Interviewer: The target is a gamma-glutamylcyclotransferase family protein from Tylenchina, possibly a single domain of it. Its site is formed mostly by helices and loops, and the binder is a nanobody.

The target sequence is: MTYERHLVFLYGTLKTGEPNHHVLNNPDTGVHELIGIGHTIEKFTLVIATQFNIPFLLNEPGKGHQITGEIYSVDEKKLAELDRLEDYPNLYKREKHSIKMINDEVLHAWIYLLPIWSEEIVQTASAPLQIYNSNGPHGRVLEKTKILEIMERENLNLFQLIKGTQEI

The starting binder is: QVQLVESGGGLVQAGGSLRLSCAASGISLSNYNMGWYRQAPGKERELVAGILSYGDPTYYADSVKGRFTISRDNAKNTVYLQMNSLKPEDTAVYYCAAINPSGFRVAYWGQGTQVTVSS

In silico complex, binder last:
Amino acid sequence: MTYERHLVFLYGTLKTGEPNHHVLNNPDTGVHELIGIGHTIEKFTLVIATQFNIPFLLNEPGKGHQITGEIYSVDEKKLAELDRLEDYPNLYKREKHSIKMINDEVLHAWIYLLPIWSEEIVQTASAPLQIYNSNGPHGRVLEKTKILEIMERENLNLFQLIKGTQEI
Amino acid sequence: QVQLVESGGGLVQAGGSLRLSCAASGISLSNYNMGWYRQAPGKERELVAGILSYGDPTYYADSVKGRFTISRDNAKNTVYLQMNSLKPEDTAVYYCAAINPSGFRVAYWGQGTQVTVSS
Repeated sequence: MTYERHLVFLYGTLKTGEPNHHVLNNPDTGVHELIGIGHTIEKFTLVIATQFNIPFLLNEPGKGHQITGEIYSVDEKKLAELDRLEDYPNLYKREKHSIKMINDEVLHAWIYLLPIWSEEIVQTASAPLQIYNSNGPHGRVLEKTKILEIMERENLNLFQLIKGTQEI
Repeated sequence: QVQLVESGGGLVQAGGSLRLSCAASGISLSNYNMGWYRQAPGKERELVAGILSYGDPTYYADSVKGRFTISRDNAKNTVYLQMNSLKPEDTAVYYCAAINPSGFRVAYWGQGTQVTVSS
């Protein structure tokens, strides 16, 4: 409150009950508070893509769906940690967008968006989703134990797989 | 300022053991997937062992399964590699790596520690 706080809209693996939520809960990297559940006023394309079944929110405003997710209030330290873990600004960018909460209040929150994506994303993408749950009905479960093995065995550069050759 | 500092390398006879340590500052290791990589002379760097940030699942290269154990002590912000039944082919520089959980890209590398296994 008295120190700078930021609202962040989380739609993927950082949400409550999802595989990376522990990052948000880590007290050594700042403080957070769940504000509530809401959806983006703008439409975006949320897909699960690549052989690793990673969720991506594509920066295609006006396409897809209004996205359901969670809004958190975080301090500067936690925002910096989220930026670090999302590889902002190299992989993701973040922008402020309007979120309509269940109680009809409109809040303005940071959203991490994939600004550039490869043909691999397009070719492997799920149907657009309104909400992501790692164990949802999409049949595309993130296989954590195999990711390191596959990346090493195939000498795979996941950053290039996501962004393609136009990245520099 | 982020630093990963390896220690515990050295010269050991085949069949012996070493324990490598990787102490981190500037980041919380519990938020990262952690890996031990190695690079032998004339070879490419390879992932030897990994430990994921969520639930602590582990990965081991086939060449070290059953002999090496990765572990994490979040209170000390340190990752370990226990290396048992060492073979000459394990000779390499060993690197600690912090891997972004979102893109599985190595965000930070340590400086490396030499392990030499003599016959």

How should we read the results?

Designer: Every structure and binding effect here is computed, not measured. Residues are numbered sequentially along each chain, rather than by an antibody scheme.

Interviewer: Could Y32M/R105S give the binder a tighter hold on the target?

Designer: Tyr32 in CDR1 rests on target Leu85, while Arg105 in CDR3 forms a salt bridge with target Asp87 and lies against Phe159. The prediction is a looser hold, so the starting design stays. The binder shifts, Met32 has no lasting contact, and Ser105 only grazes target Leu158. Losing both packing and a charge pair probably contributes.

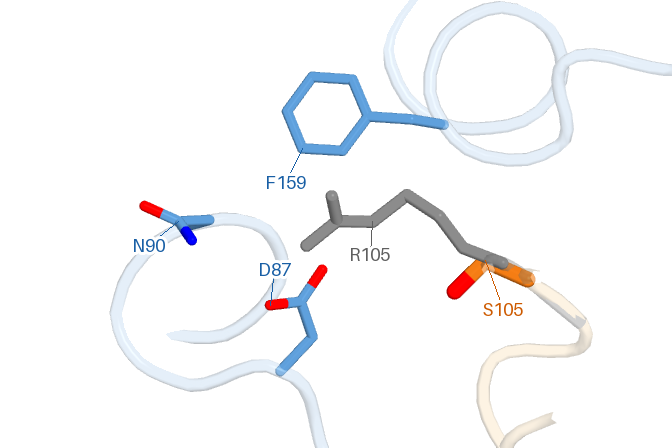
R105S near target Asp87 and Phe159, with the old side chain gray, the new one orange and target residues blue. In every panel, a dashed line is a polar contact in that particular model; the description keeps to bonds found in a majority of the models.

Interviewer: Does L52H/F104G/R105M favour binding or disfavour it?

Designer: Leu52 in CDR2 touches target Lys144 and Leu148, Phe104 sits among target Ile147, Leu148, Met151 and Leu158, and Arg105 pairs with target Asp87. The variant is predicted to disfavour binding strongly. It has no reliable placement, but glycine cannot fill phenylalanine's hydrophobic space, which may be part of the reason.

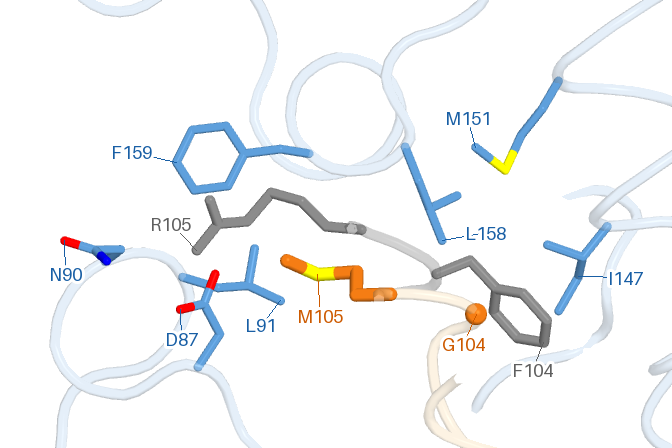
R105M and F104G near target Asp87, Ile147, Met151 and Leu158.

Interviewer: What does S30G/N31Q/Y54I mean for target engagement?

Designer: Ser30 hydrogen-bonds to target Asn26, Asn31 to target Asn26 and Glu81, and Tyr54 covers target Pro19 and His22. Much weaker engagement is expected. The modelled complex is too uncertain to show why.

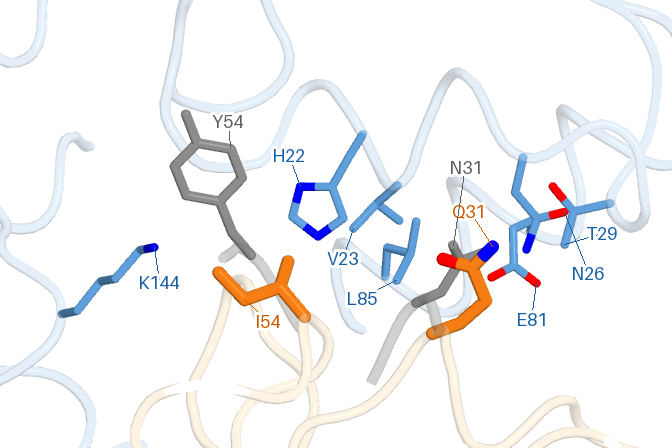
N31Q and Y54I near target His22, Asn26 and Glu81.

Interviewer: Could S30Y/L52Y tighten the hold?

Designer: Ser30 bonds to target Asn26, and Leu52 meets target Lys144 and Leu148. Yes, a tighter hold is predicted, making this the best design so far. Tyr30 lies against target His22 and Asn26. Tyr52 keeps leucine's contacts and hydrogen-bonds to the target backbone at Thr145, Ile147 and Leu148. The rings plausibly cover more surface, though their contributions cannot be separated.

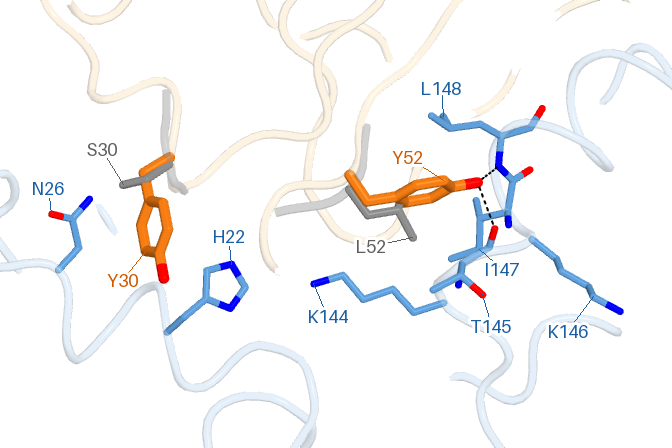
L52Y and S30Y near target His22, Asn26, Thr145 and Leu148.

Interviewer: With those tyrosines carried forward, is N31H/Y54L favourable or unfavourable?

Designer: Asn31 touches target Val23 and bonds to Asn26 and Glu81, while Tyr54 rests on target His22. The pair is computed to be very unfavourable. No dependable arrangement emerges; perhaps histidine cannot reproduce the small amide's bonding geometry.

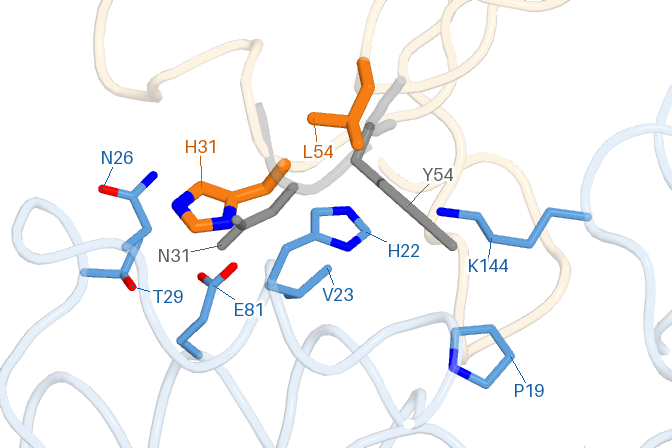
N31H and Y54L near target His22, Val23, Asn26 and Glu81.

Interviewer: How would Y32K/Y52N affect engagement?

Designer: Tyr32 now only brushes target Glu81 and Arg84, whereas Tyr52 lies along the target from Lys144 to Leu148. Predicted engagement is far weaker. The new contacts are uncertain, but asparagine probably offers that helix too little surface.

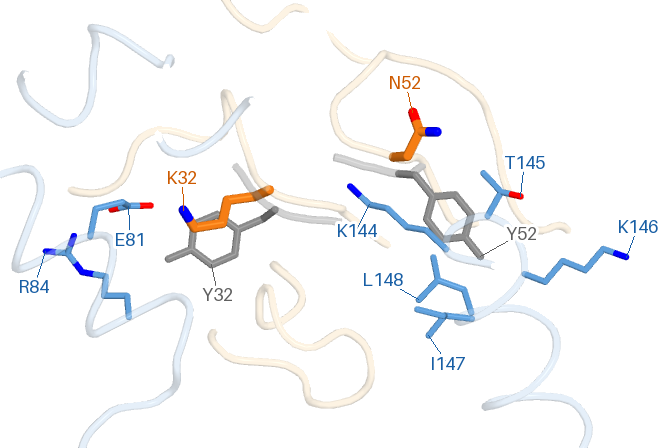
Y52N and Y32K, overlaid on the earlier design's pose, near target Glu81, Arg84, Lys144 and Leu148.

Interviewer: Could N31E/Y32F/N33I give a firmer grip?

Designer: Asn31 bonds to target Asn26 and Glu81, Tyr32 skims target Glu81 and Arg84, and Asn33 just reaches target Leu148. No, the modelled grip is looser. Phe32 makes no stable contact, Ile33 remains marginal, and Glu31 presses against target Glu81. Repulsion between those acids is a likely cost.

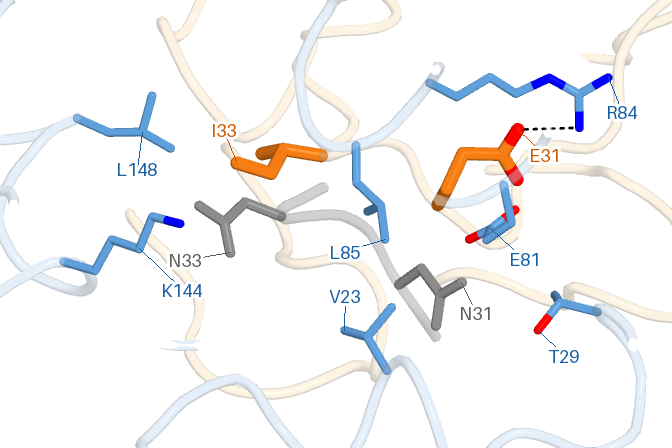
N31E and N33I near target Glu81, Arg84 and Leu148.

Interviewer: Does Y52I/S102D help binding or hinder it?

Designer: Tyr52 has its helix packing and backbone bonds, and Ser102 lightly touches target Asn20, Ile54, Ile147 and Leu158. Neither, the prediction suggests, so the pair is not kept. Ile52 still meets target Lys144, Thr145 and Leu148, and Asp102 makes only glancing contacts. Packing at 52 may therefore matter more than the hydrogen bonds.

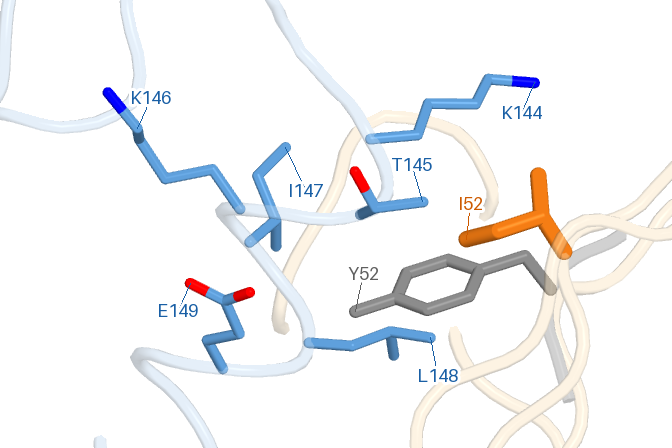
Y52I near target Lys144, Thr145 and Leu148.

Interviewer: What do you predict for engagement with Y30T/Y52T?

Designer: Tyr30 covers target His22 and Asn26, and Tyr52 spans target Lys144 to Leu148. Engagement is expected to fall sharply. Thr30 retains only target Asn26, Thr52 only target Thr145, and binder Ser53 loses a bond to target Lys144. Threonine is probably too short to span the helix.

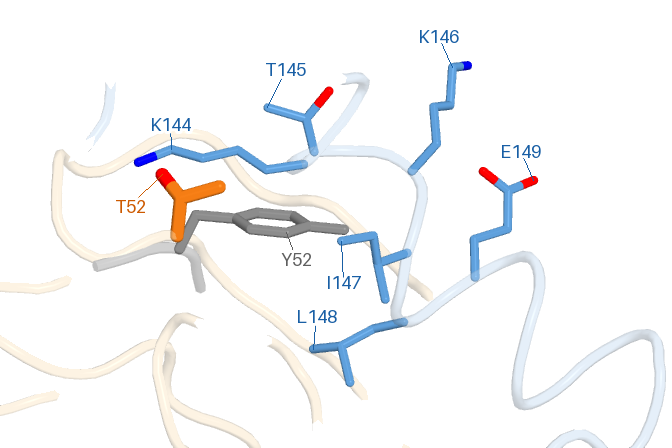
Y52T near target Lys144, Thr145 and Leu148.

Interviewer: Could N31S/Y54L hold the target more tightly?

Designer: Asn31 bonds to target Asn26 and Glu81, and Tyr54 leans on target His22. No, the computed hold is much looser. Leu54 still reaches target His22 and Ser31 touches target Val23, but the hydrogen bonds at 31 disappear. That suggests the amide matters, although both positions change.

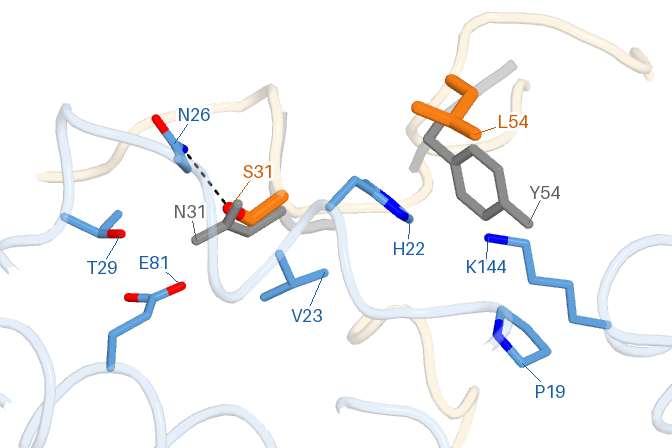
N31S and Y54L near target His22, Val23, Asn26 and Glu81.

Interviewer: Does Y30T/N31M/Y59N favour binding or disfavour it?

Designer: Tyr30 and Asn31 both meet target Asn26, Asn31 also bonds to target Glu81, and Tyr59 touches target Glu149. Predicted binding suffers greatly. There is no trustworthy placement, though methionine's inability to replace the amide's hydrogen bonds may contribute.

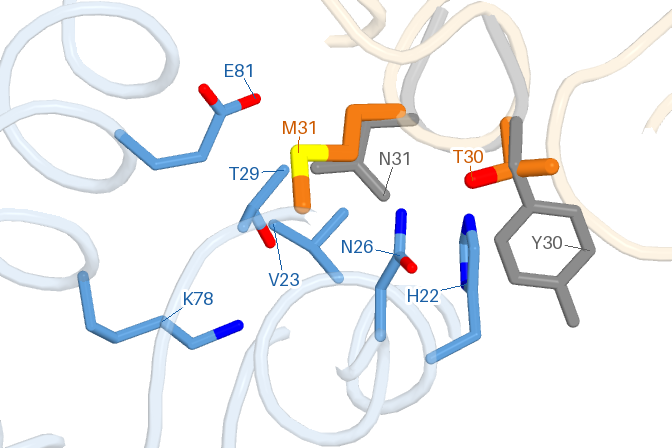
N31M and Y30T, overlaid on the earlier design's pose, near target His22, Asn26 and Glu81.

Interviewer: What follows for engagement from Y52R/F104R?

Designer: Tyr52 lies beside target Lys144 and Leu148. Phe104 now contacts target Leu91, Leu158 and Ile162, with a backbone bond to Phe159. Far weaker engagement is predicted, with no clear binding arrangement. Placing charges against such largely hydrophobic surfaces is probably costly.

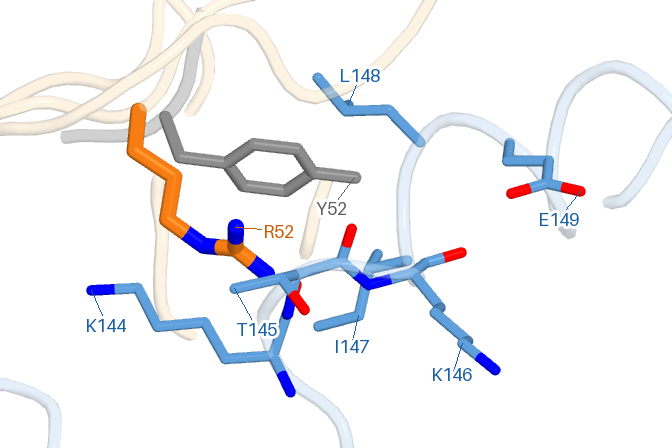
Y52R, overlaid on the earlier design's pose, near target Lys144, Ile147 and Leu148.

Interviewer: Could P57D/S102R tighten the hold?

Designer: Pro57 rests on target Thr145, and Ser102 hardly reaches its neighbours, including target Asn20 and Ile54. Yes, the predicted hold is tighter, and this becomes the best design so far. Asp57 keeps proline's contact. Arg102 forms a salt bridge with target Glu86 and hydrogen-bonds to target Tyr92 and the Pro55 backbone. Its length and charge seem to suit partners beyond serine's reach, though Asp57 may also contribute.

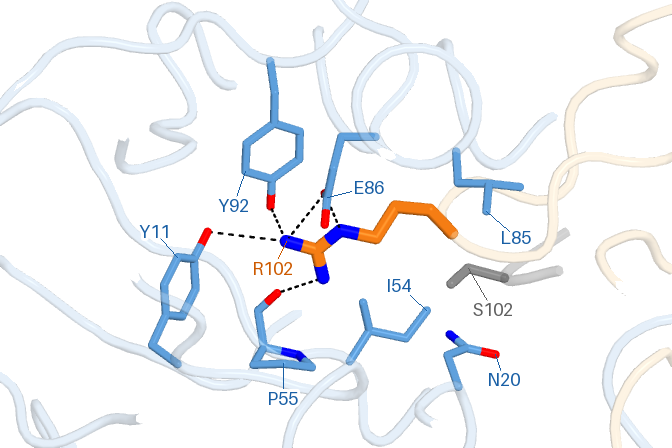
S102R near target Pro55, Glu86 and Tyr92.

Interviewer: On that design, does M34I/T58I help binding or hinder it?

Designer: Met34 and Thr58 have no persistent contact with the target. Modelled binding is about the same, so the pair is set aside. The isoleucines make no lasting contact either, which likely explains it.

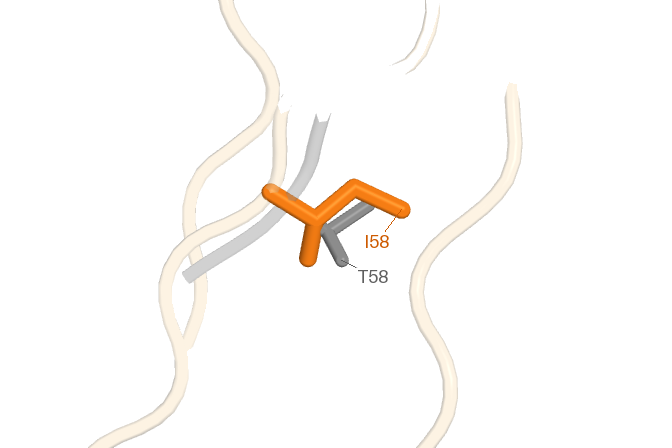
T58I, with no target residue close enough to be drawn.

Interviewer: How would Y30S/R105K change engagement?

Designer: Tyr30 covers target His22 and Asn26, while Arg105 pairs with target Asp87 and Glu167 and touches Phe159. Little change is predicted, and the best design so far stands. Ser30 hydrogen-bonds to target Asn26, and Lys105 preserves the salt bridges. Each seems a workable substitute.

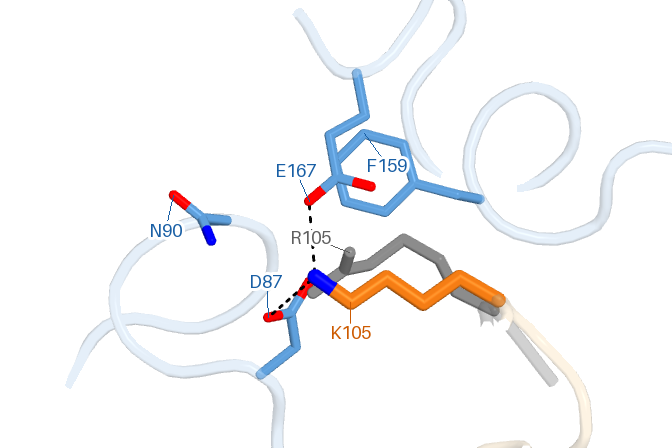
R105K near target Asp87, Phe159 and Glu167.

Interviewer: Could M34I/T58I/G103T give a tighter hold?

Designer: Met34 and Thr58 lack stable contacts, and Gly103 grazes target Leu158 and Phe159. Yes, a tighter hold is computed, and all three replacements enter the best design so far. The binder shifts: Thr103 brushes target Leu85, Asp87, Leu91 and Leu158, Ile34 just reaches target Met151, and Ile58 stays clear. Since M34I/T58I alone changes little, G103T appears to make the difference, possibly together with them. Its light contacts don't explain the gain; threonine may restrict the loop's shape.

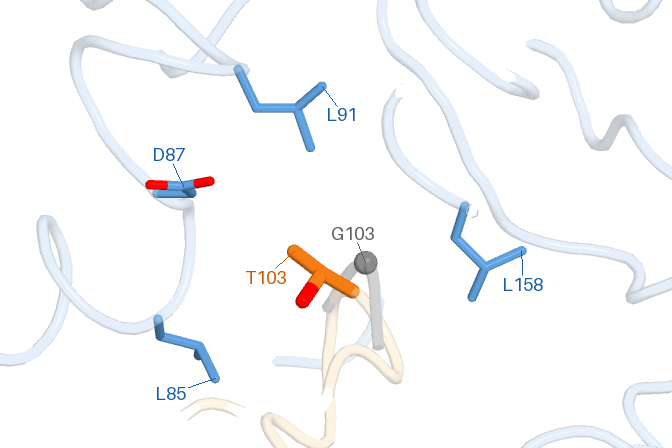
G103T near target Leu85, Asp87, Leu91 and Leu158.

Interviewer: Does N31T/Y54Q favour binding or disfavour it?

Designer: Asn31 now bonds to target Asn26, Thr29 and Glu81, and Tyr54 rests on target Pro19. The pair strongly disfavours predicted binding and is dropped. Thr31 still touches target Val23 and Asn26 but loses the hydrogen bonds, and Gln54 scarcely reaches target Pro19. Both losses may count.

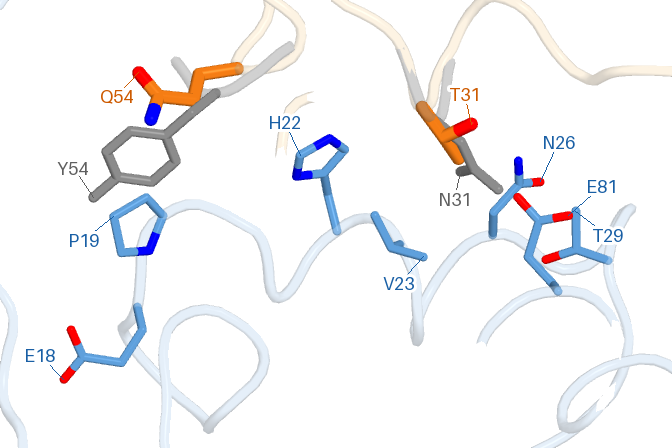
N31T and Y54Q near target Pro19, Asn26, Thr29 and Glu81.

Interviewer: Which design comes out best overall?

Designer: The one carrying S30Y/M34I/L52Y/P57D/T58I/S102R/G103T. It is predicted to bind far better than the start, with a confidently modelled interface.

Its sequence is: QVQLVESGGGLVQAGGSLRLSCAASGISLYNYNIGWYRQAPGKERELVAGIYSYGDDIYYADSVKGRFTISRDNAKNTVYLQMNSLKPEDTAVYYCAAINPRTFRVAYWGQGTQVTVSS

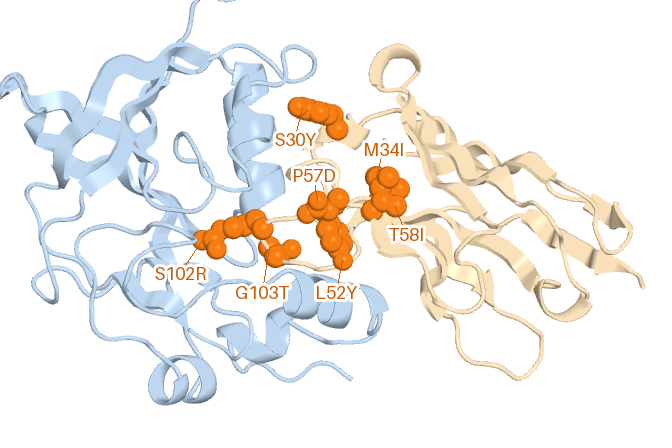
The whole final complex, with the target pale blue, the binder pale orange and side chains that differ from the start as orange spheres.

Interviewer: What does this target want from a binder?

Designer: In CDR1, the predictions favour asparagine at 31, bonding to target Asn26, Thr29 and Glu81. Every variant replacing it fares worse, although none changes it alone. Position 30 accommodates tyrosine or serine.

In CDR2, they favour a sizeable aromatic or aliphatic residue at 52, against the target helix around Ile147. Tyr54 covers target Pro19, though its importance cannot be separated from that of binder Asn31, and Asp57 ends up paired with target Lys144.

In CDR3, they favour arginine at 102 reaching target Glu86 and Tyr92, threonine at 103 in the presence of binder Ile34 and Ile58, and phenylalanine at 104 among target Ile54, Leu142, Ile147, Ile150 and Leu158. A positive residue at 105 also seems preferred, though its salt bridges are absent from the final interface.

With the caution that these replacements come in groups, the predictions argue against an acid at 31 beside target Glu81, small polar or basic residues at 52, and glycine or arginine at 104.